Designing a minibinder for a Wohlfahrtiimonas effector binding domain-containing protein

Target sequence: MLQPILSLRTNNFSDPKIIKKVTDLWAKALKTLTDHHGSIYGVYHNYDSNYQGDYDLSISITTEQLQDNTITLGHNYREFPIALNQPSSIVEVWQNIWQMEKNGELDRQYDADYEEYRSDGKVSIFISLKS

Starting binder sequence: EEDDDDDDDDDEELDEDVEFKIRVLILPFYSIVFRPFMWMEEMIEELEEDDDDDEEMKEKMKEMMKEMKEEIEELKKELREEIREIVEIFREKR

Here is the predicted structure of the unmutated complex.
Amino acid sequence: MLQPILSLRTNNFSDPKIIKKVTDLWAKALKTLTDHHGSIYGVYHNYDSNYQGDYDLSISITTEQLQDNTITLGHNYREFPIALNQPSSIVEVWQNIWQMEKNGELDRQYDADYEEYRSDGKVSIFISLKS
Amino acid sequence: EEDDDDDDDDDEELDEDVEFKIRVLILPFYSIVFRPFMWMEEMIEELEEDDDDDEEMKEKMKEMMKEMKEEIEELKKELREEIREIVEIFREKR
Repeated sequence: MLQPILSLRTNNFSDPKIIKKVTDLWAKALKTLTDHHGSIYGVYHNYDSNYQGDYDLSISITTEQLQDNTITLGHNYREFPIALNQPSSIVEVWQNIWQMEKNGELDRQYDADYEEYRSDGKVSIFISLKS
Repeated sequence: EEDDDDDDDDDEELDEDVEFKIRVLILPFYSIVFRPFMWMEEMIEELEEDDDDDEEMKEKMKEMMKEMKEEIEELKKELREEIREIVEIFREKR
């Protein structure tokens, strides 16, 4: 289960402030999580539709305590590891995910998807699948 | 060779916790920054295929892209300052 620390709502294409809003959110979350040494998660959820619609981004950490806003994850995820040799690798992975979806190769559930930033340096995107 | 801890500390001066926090600032920025440009480029291509009365809309979209690139450059400067602050915090923790 993932517990949101900070959240915002946005749209990839119609929010002219998306880059500043998201960048500020991550910076603020890191200041709140100064004592946290586990993984940190960027959770995309509460989609109005697909990646073209409005959604929430919630910066989250693992929890064992259920609260009203705790994010419960599905059980069918596909992991996309991020090569950390350059920052653009995360861009390429997201572009590939969206291309696979357009091609019918990825049947997304659109309940909750997340980026996992592990403290050991590994980074992955996890995409929820319908099956 | 000197019996000096500073050589072994060069990699440890960027503590793994500091490297982690820097990564969590940089990668989410890249994860988001491309999204508006990807759609704007697709919309411009669709407007170019439609050829007709949409040349004003195409020029407005290109102006929006230019304004976003300028904003991104300002955000990169802010990001560099935050990275510098994280490195300074690491030196204080040691």

All structures and binding effects here are computed predictions, and however plausible, none has been measured.

Does a binder with Leu25Glu, Leu27Arg and Ser31Arg gain or lose affinity against its parent, the best design so far and for now the starting one?

Result: It loses a great deal of predicted affinity and has no reliable bound structure, so the parent stays. In the parent's second helix, Leu25 rests on target Ala27 and Leu30, Leu27 meets target Ile90 and Tyr117, and Ser31 hydrogen-bonds to target Trp94 and Glu115. Burying charges on this largely nonpolar surface is probably costly, though no single replacement can be blamed.

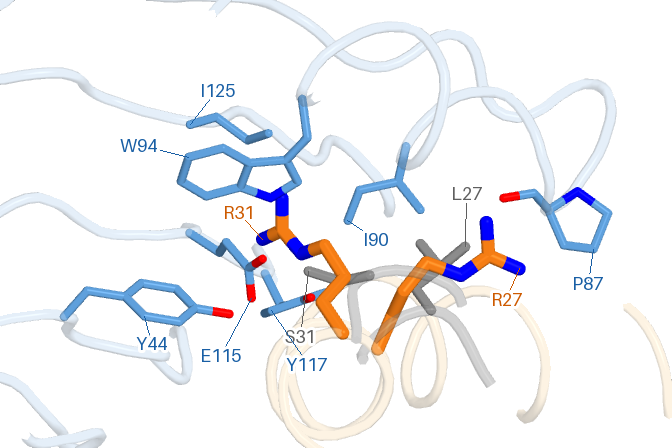
Ser31Arg and Leu27Arg, laid onto the parent's pose near target Ile90, Trp94 and Tyr117, with old side chains gray, new ones orange and target residues blue. The close-ups each come from a single predicted structure, whose polar contacts are dashed; the text counts only contacts that most of the models share.

Might Ile32Val make this a weaker binder?

Result: Not weaker, just about equivalent in the prediction, and the parent is kept. The shorter valine gives up target Ile18 but still reaches target Ile19 and Val22, which apparently suffices.

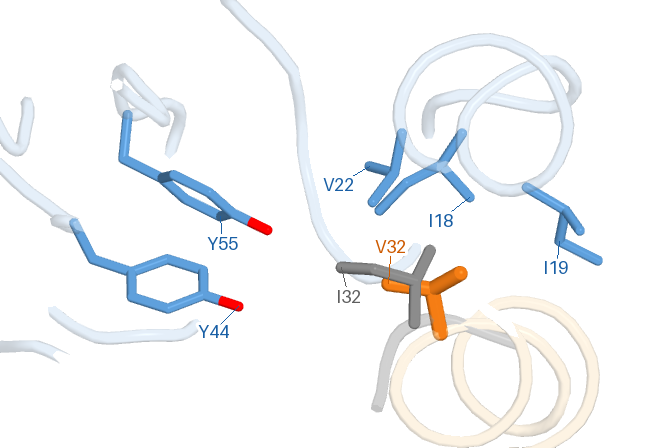
Ile32Val beside target Ile18, Ile19 and Val22.

What would you expect from Leu27Ser, Tyr30Phe and Phe34Tyr together?

Result: Expect weaker binding, with no dependable pose; the parent stands. The parent's Tyr30 and Phe34 both lean on target Val91, and each swap alters only a hydroxyl. Shrinking Leu27 to a polar serine beside target Pro87 and Ile90 is more drastic, but its share is not isolated.

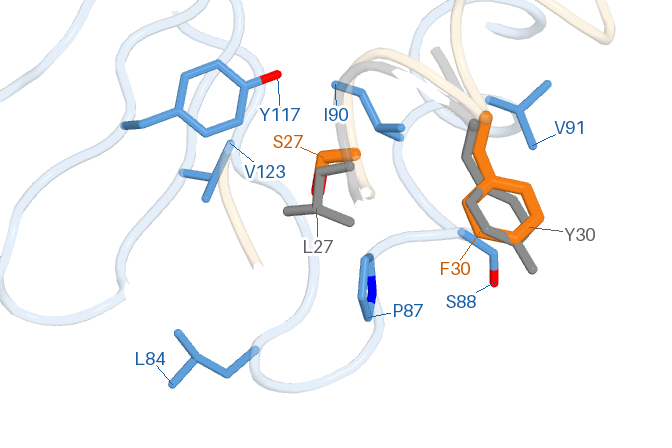
Leu27Ser and Tyr30Phe near target Pro87, Ile90 and Val91.

Is affinity gained or lost with Ser31Met, Ile32Lys and Phe34Met?

Result: Predicted affinity falls sharply, and the mutant, which cannot be placed with confidence, is dropped. Methionine may crowd the serine's site by target Ile90, lysine brings charge to target Ile18, Ile19 and Val22, and the aromatic ring against target Trp94 and Trp98 is gone. Any of these could contribute.

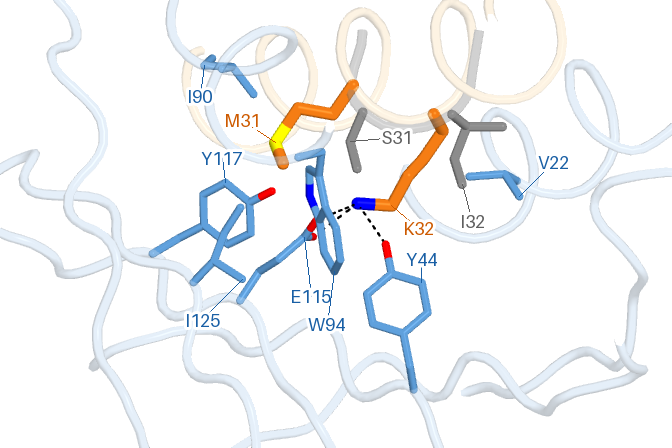
Ser31Met and Ile32Lys among target Val22, Ile90 and Trp94.

Would Phe29Glu weaken binding?

Result: Yes, the prediction is for a much weaker binder with no trustworthy pose, so it is set aside. Phe29 covers target Ile19, and a carboxylate is probably a poor partner for that hydrocarbon side chain.

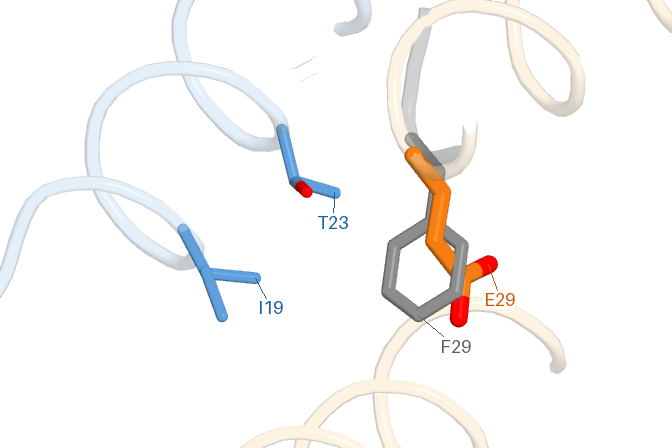
Phe29Glu next to target Ile19 and Thr23.

What happens if Phe20Trp is applied?

Result: Expect roughly unchanged binding, which leaves the parent in place. The larger ring keeps target Tyr117 and Arg118 while trading target Ile40 and Ser119 for Gly121, seemingly an even exchange.

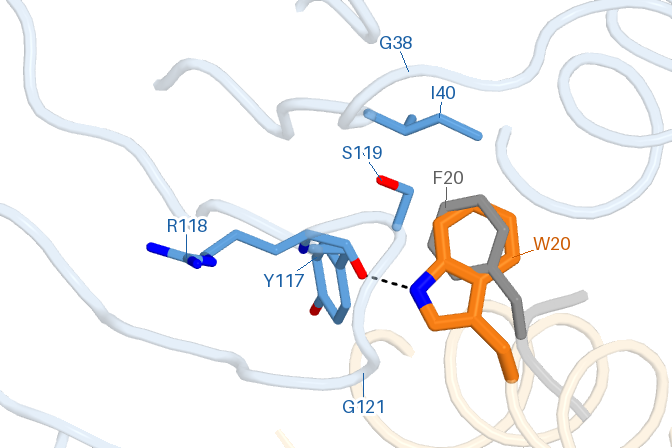
Phe20Trp near target Ile40, Tyr117, Arg118 and Gly121.

Does the Pro28Ile mutant gain or lose affinity?

Result: It gains predicted affinity and becomes the parent. Isoleucine touches target Trp26 and Tyr117, as proline did, but may fit these rings better, and it restores a backbone NH to the helix. Binder Asp17 and Lys21 gain hydrogen bonds to target His37 and the backbone of target Leu33. Binder Ser31 loses its hydrogen bonds, so they appear dispensable.

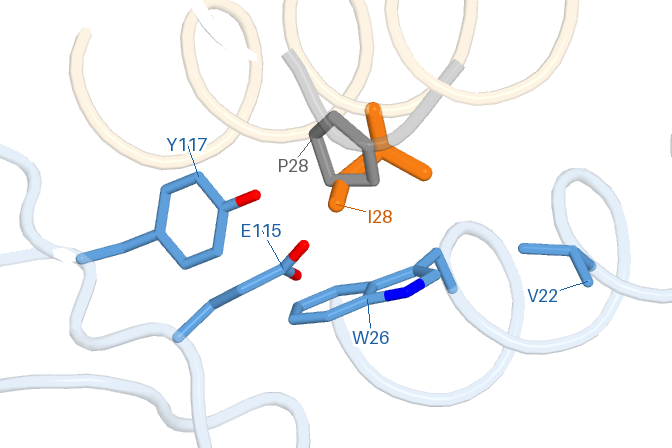
Pro28Ile against target Trp26 and Tyr117.

Could Ile28Val, Arg35Gln and Leu75Ala together make a weaker binder?

Result: Not weaker, only about equal in the model, so the parent remains. Valine keeps target Trp26 but loses Tyr117, and alanine, in the third helix, largely withdraws from target Ile19 and Lys20. Glutamine settles against target Asn12, replacing an arginine that only grazes the target in this parent. The effects may be small or may cancel.

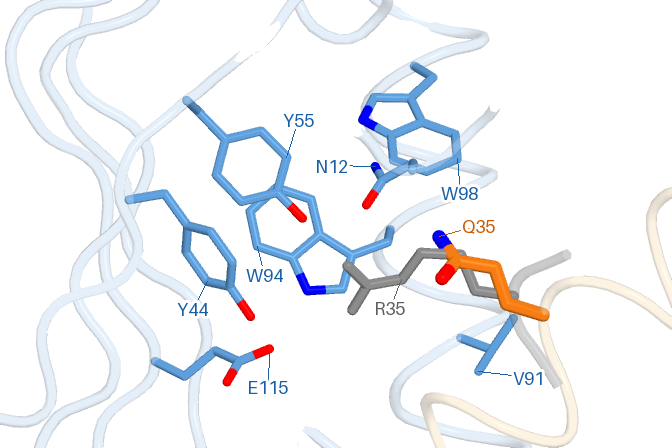
Arg35Gln near target Asn12, Tyr44 and Tyr55.

What would you expect of Trp39Leu?

Result: Expect much stronger binding; this mutant is the new parent. Tryptophan touches target Phe13 and Tyr51, whereas leucine keeps both and adds target Asn12 and Trp98. The smaller side chain probably seats better among these rings. Nearby, binder Arg35 gains a hydrogen bond to target Tyr55, and binder Pro36 and Met40 reach target Ile18 and Phe13 respectively.

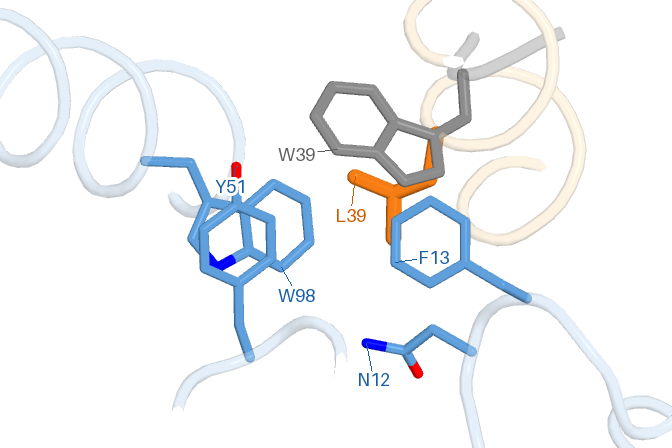
Trp39Leu among target Asn12, Phe13, Tyr51 and Trp98.

Does Arg35Met raise or lower affinity?

Result: It lowers predicted affinity and is not kept. Arg35 now hydrogen-bonds to target Tyr44 and Tyr55, while methionine merely lies against target Asn12 and Val91. Losing those bonds is the likely cost. The earlier glutamine mutant may have escaped it because its parent's arginine was scarcely engaged.

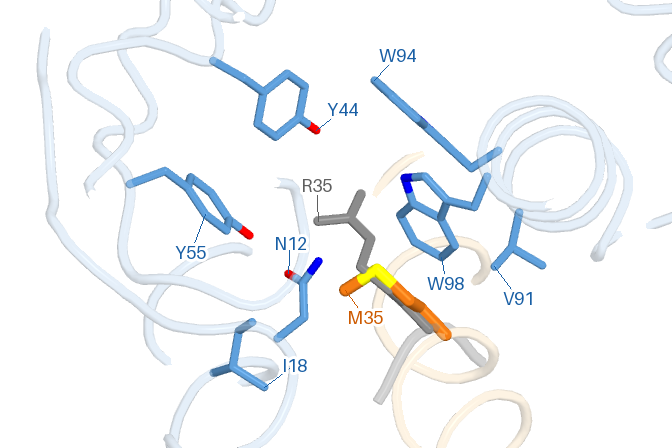
Arg35Met near target Asn12, Tyr44, Tyr55 and Val91.

Is the binder any weaker with Ser31Thr?

Result: Yes, it is predicted to be far weaker, and serine stays. Threonine keeps target Ile90 and adds Val91, but binder Phe34 and Pro36 lose target Pro87 and Ile18 respectively. An extra methyl may be enough to shift a closely seated helix, in keeping with the poor showing of the mutants that included arginine or methionine here.

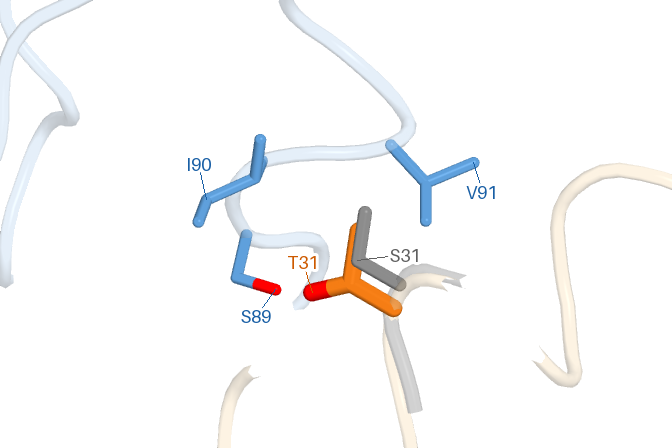
Ser31Thr beside target Ile90 and Val91.

How would you expect Pro36Gly to fare?

Result: Expect weaker binding, so proline is retained. Its ring sits against target Ile18 and Ile19, where glycine makes no lasting contact. Lost nonpolar surface and a floppier backbone could both matter.

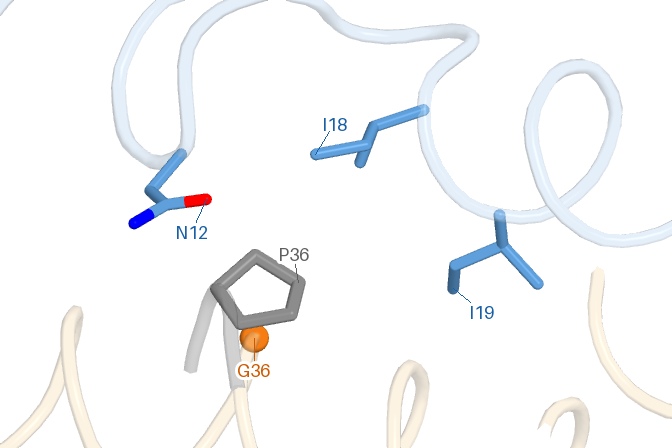
Pro36Gly by target Ile18 and Ile19.

Does Glu42Tyr gain or lose affinity for the target?

Result: It loses heavily in the prediction and is discarded. Glutamate only brushes target Gln95 and Lys102, while tyrosine lies against that lysine. Removing a negative charge there may hurt, and binder Arg35 loses its bond to target Tyr55, but the local contacts hardly explain so large a drop.

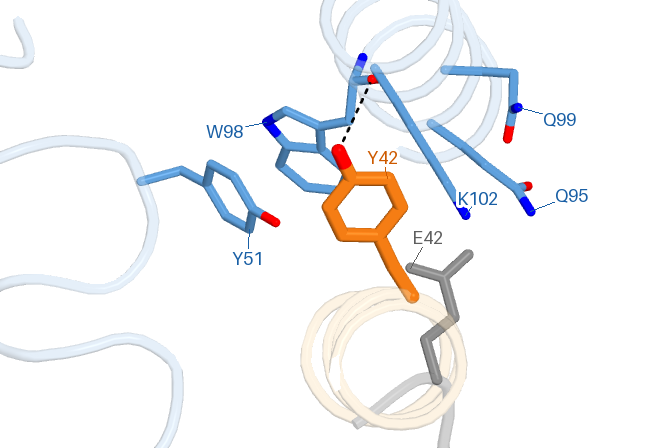
Glu42Tyr near target Gln95 and Lys102.

Might Leu25Asn weaken the binder?

Result: Yes, predicted binding is much weaker, with no convincing pose, and the parent holds. Leu25 nestles against target Trp26, Ala27 and Leu30. Asparagine is not much smaller, but its polar amide probably finds little to bond with there.

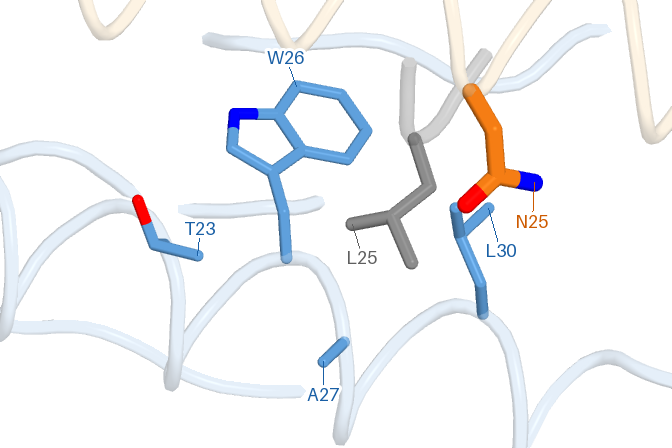
Leu25Asn facing target Trp26, Ala27 and Leu30.

What should follow from Glu46Asp, Ile89Leu and Phe90Tyr?

Result: Expect much weaker binding; none is carried forward. The shorter aspartate loses the salt bridge to target Lys102. In the third helix, leucine keeps target Lys31 and adds Thr34, which tyrosine touches just as phenylalanine did. Binder Pro36 also leaves target Ile18 and Ile19. The salt bridge is a suspect, but it is not tested alone.

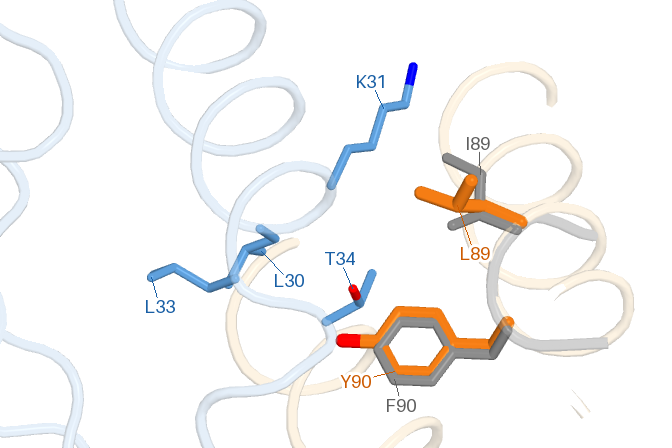
Ile89Leu and Phe90Tyr near target Lys31 and Thr34.

Is affinity gained or lost with Glu85Trp?

Result: Much predicted affinity is lost, so glutamate stays. Both side chains lie along target Lys31, but only glutamate forms a salt bridge with it, and added bulk apparently cannot replace that charge.

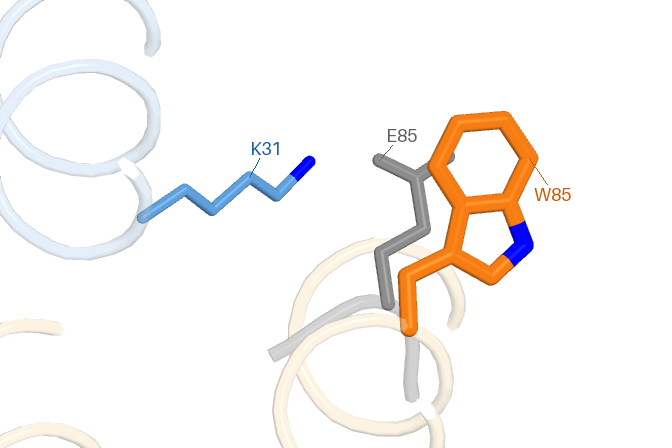
Glu85Trp beside target Lys31.

Would Leu25Ile make a weaker binder?

Result: Yes, a far weaker one in the model, and it is rejected. Isoleucine keeps target Leu30 but loses Trp26 and Ala27. It is just as nonpolar as leucine but branches nearer the backbone, so with the asparagine result this suggests a site that needs shape as well as hydrophobicity.

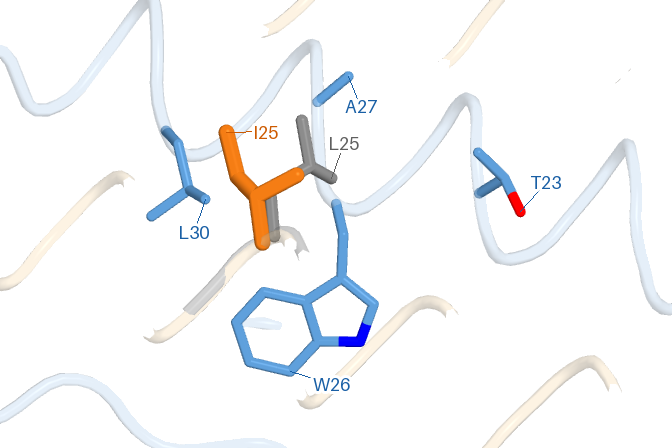
Leu25Ile facing target Trp26, Ala27 and Leu30.

What would you expect from Phe20Trp, Phe34Arg and Glu82His together?

Result: Expect stronger binding, and all three are carried forward. Tryptophan now reaches target Val123 and hydrogen-bonds to the backbone of target Arg118. Arginine keeps phenylalanine's contact with target Val91 and adds a hydrogen bond to target Ser88. Histidine gives up a salt bridge to target Lys31, but removes a negative charge beside target Asp24 and hydrogen-bonds to both. Phe20Trp alone made little difference in an earlier parent, so the other two may matter more, though credit cannot be assigned.

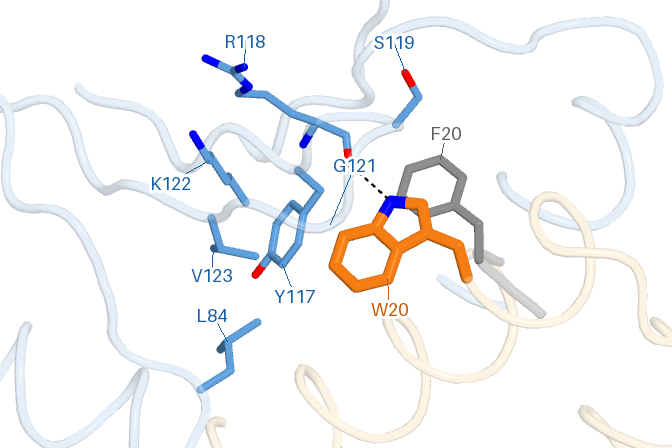
Phe20Trp near target Tyr117, Arg118, Gly121 and Val123.

This last mutant is the best overall. It carries Phe20Trp, Pro28Ile, Phe34Arg, Trp39Leu and Glu82His, has a confidently modelled interface, and is predicted to bind far better than the starting design.

Final binder sequence: EEDDDDDDDDDEELDEDVEWKIRVLILIFYSIVRRPFMLMEEMIEELEEDDDDDEEMKEKMKEMMKEMKEEIEELKKELREHIREIVEIFREKR

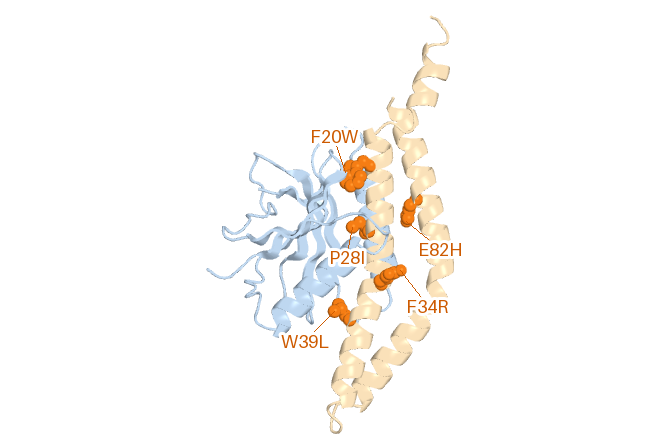
The whole final complex, target pale blue and binder pale orange, with side chains that differ from the start as orange spheres.

For this target, the predictions favor a second helix with well-fitted nonpolar side chains: leucine at binder position 25 against target Trp26, Ala27 and Leu30, isoleucine at 28 against target Trp26 and Tyr117, and leucine at 39 among target Phe13, Tyr51 and Trp98. They also favor phenylalanine at 29, a small serine at 31 and proline at 36. Position 20 accepts phenylalanine or tryptophan, and 32 accepts isoleucine or valine.

Around this core, they favor arginine at binder position 35 for target Tyr44 and Tyr55, and glutamate at 85 for target Lys31 and at 42 near target Lys102. Glu46, Arg34 and His82 also have polar partners on the target, but their support comes only from combined mutants.

The predictions argue against polar or charged residues at 25 and 29, extra bulk at 31, glycine at 36, and aromatic rings in place of the glutamates at 42 and 85. Even a conservative swap, such as leucine to isoleucine or serine to threonine, can carry a large predicted cost where the fit is close.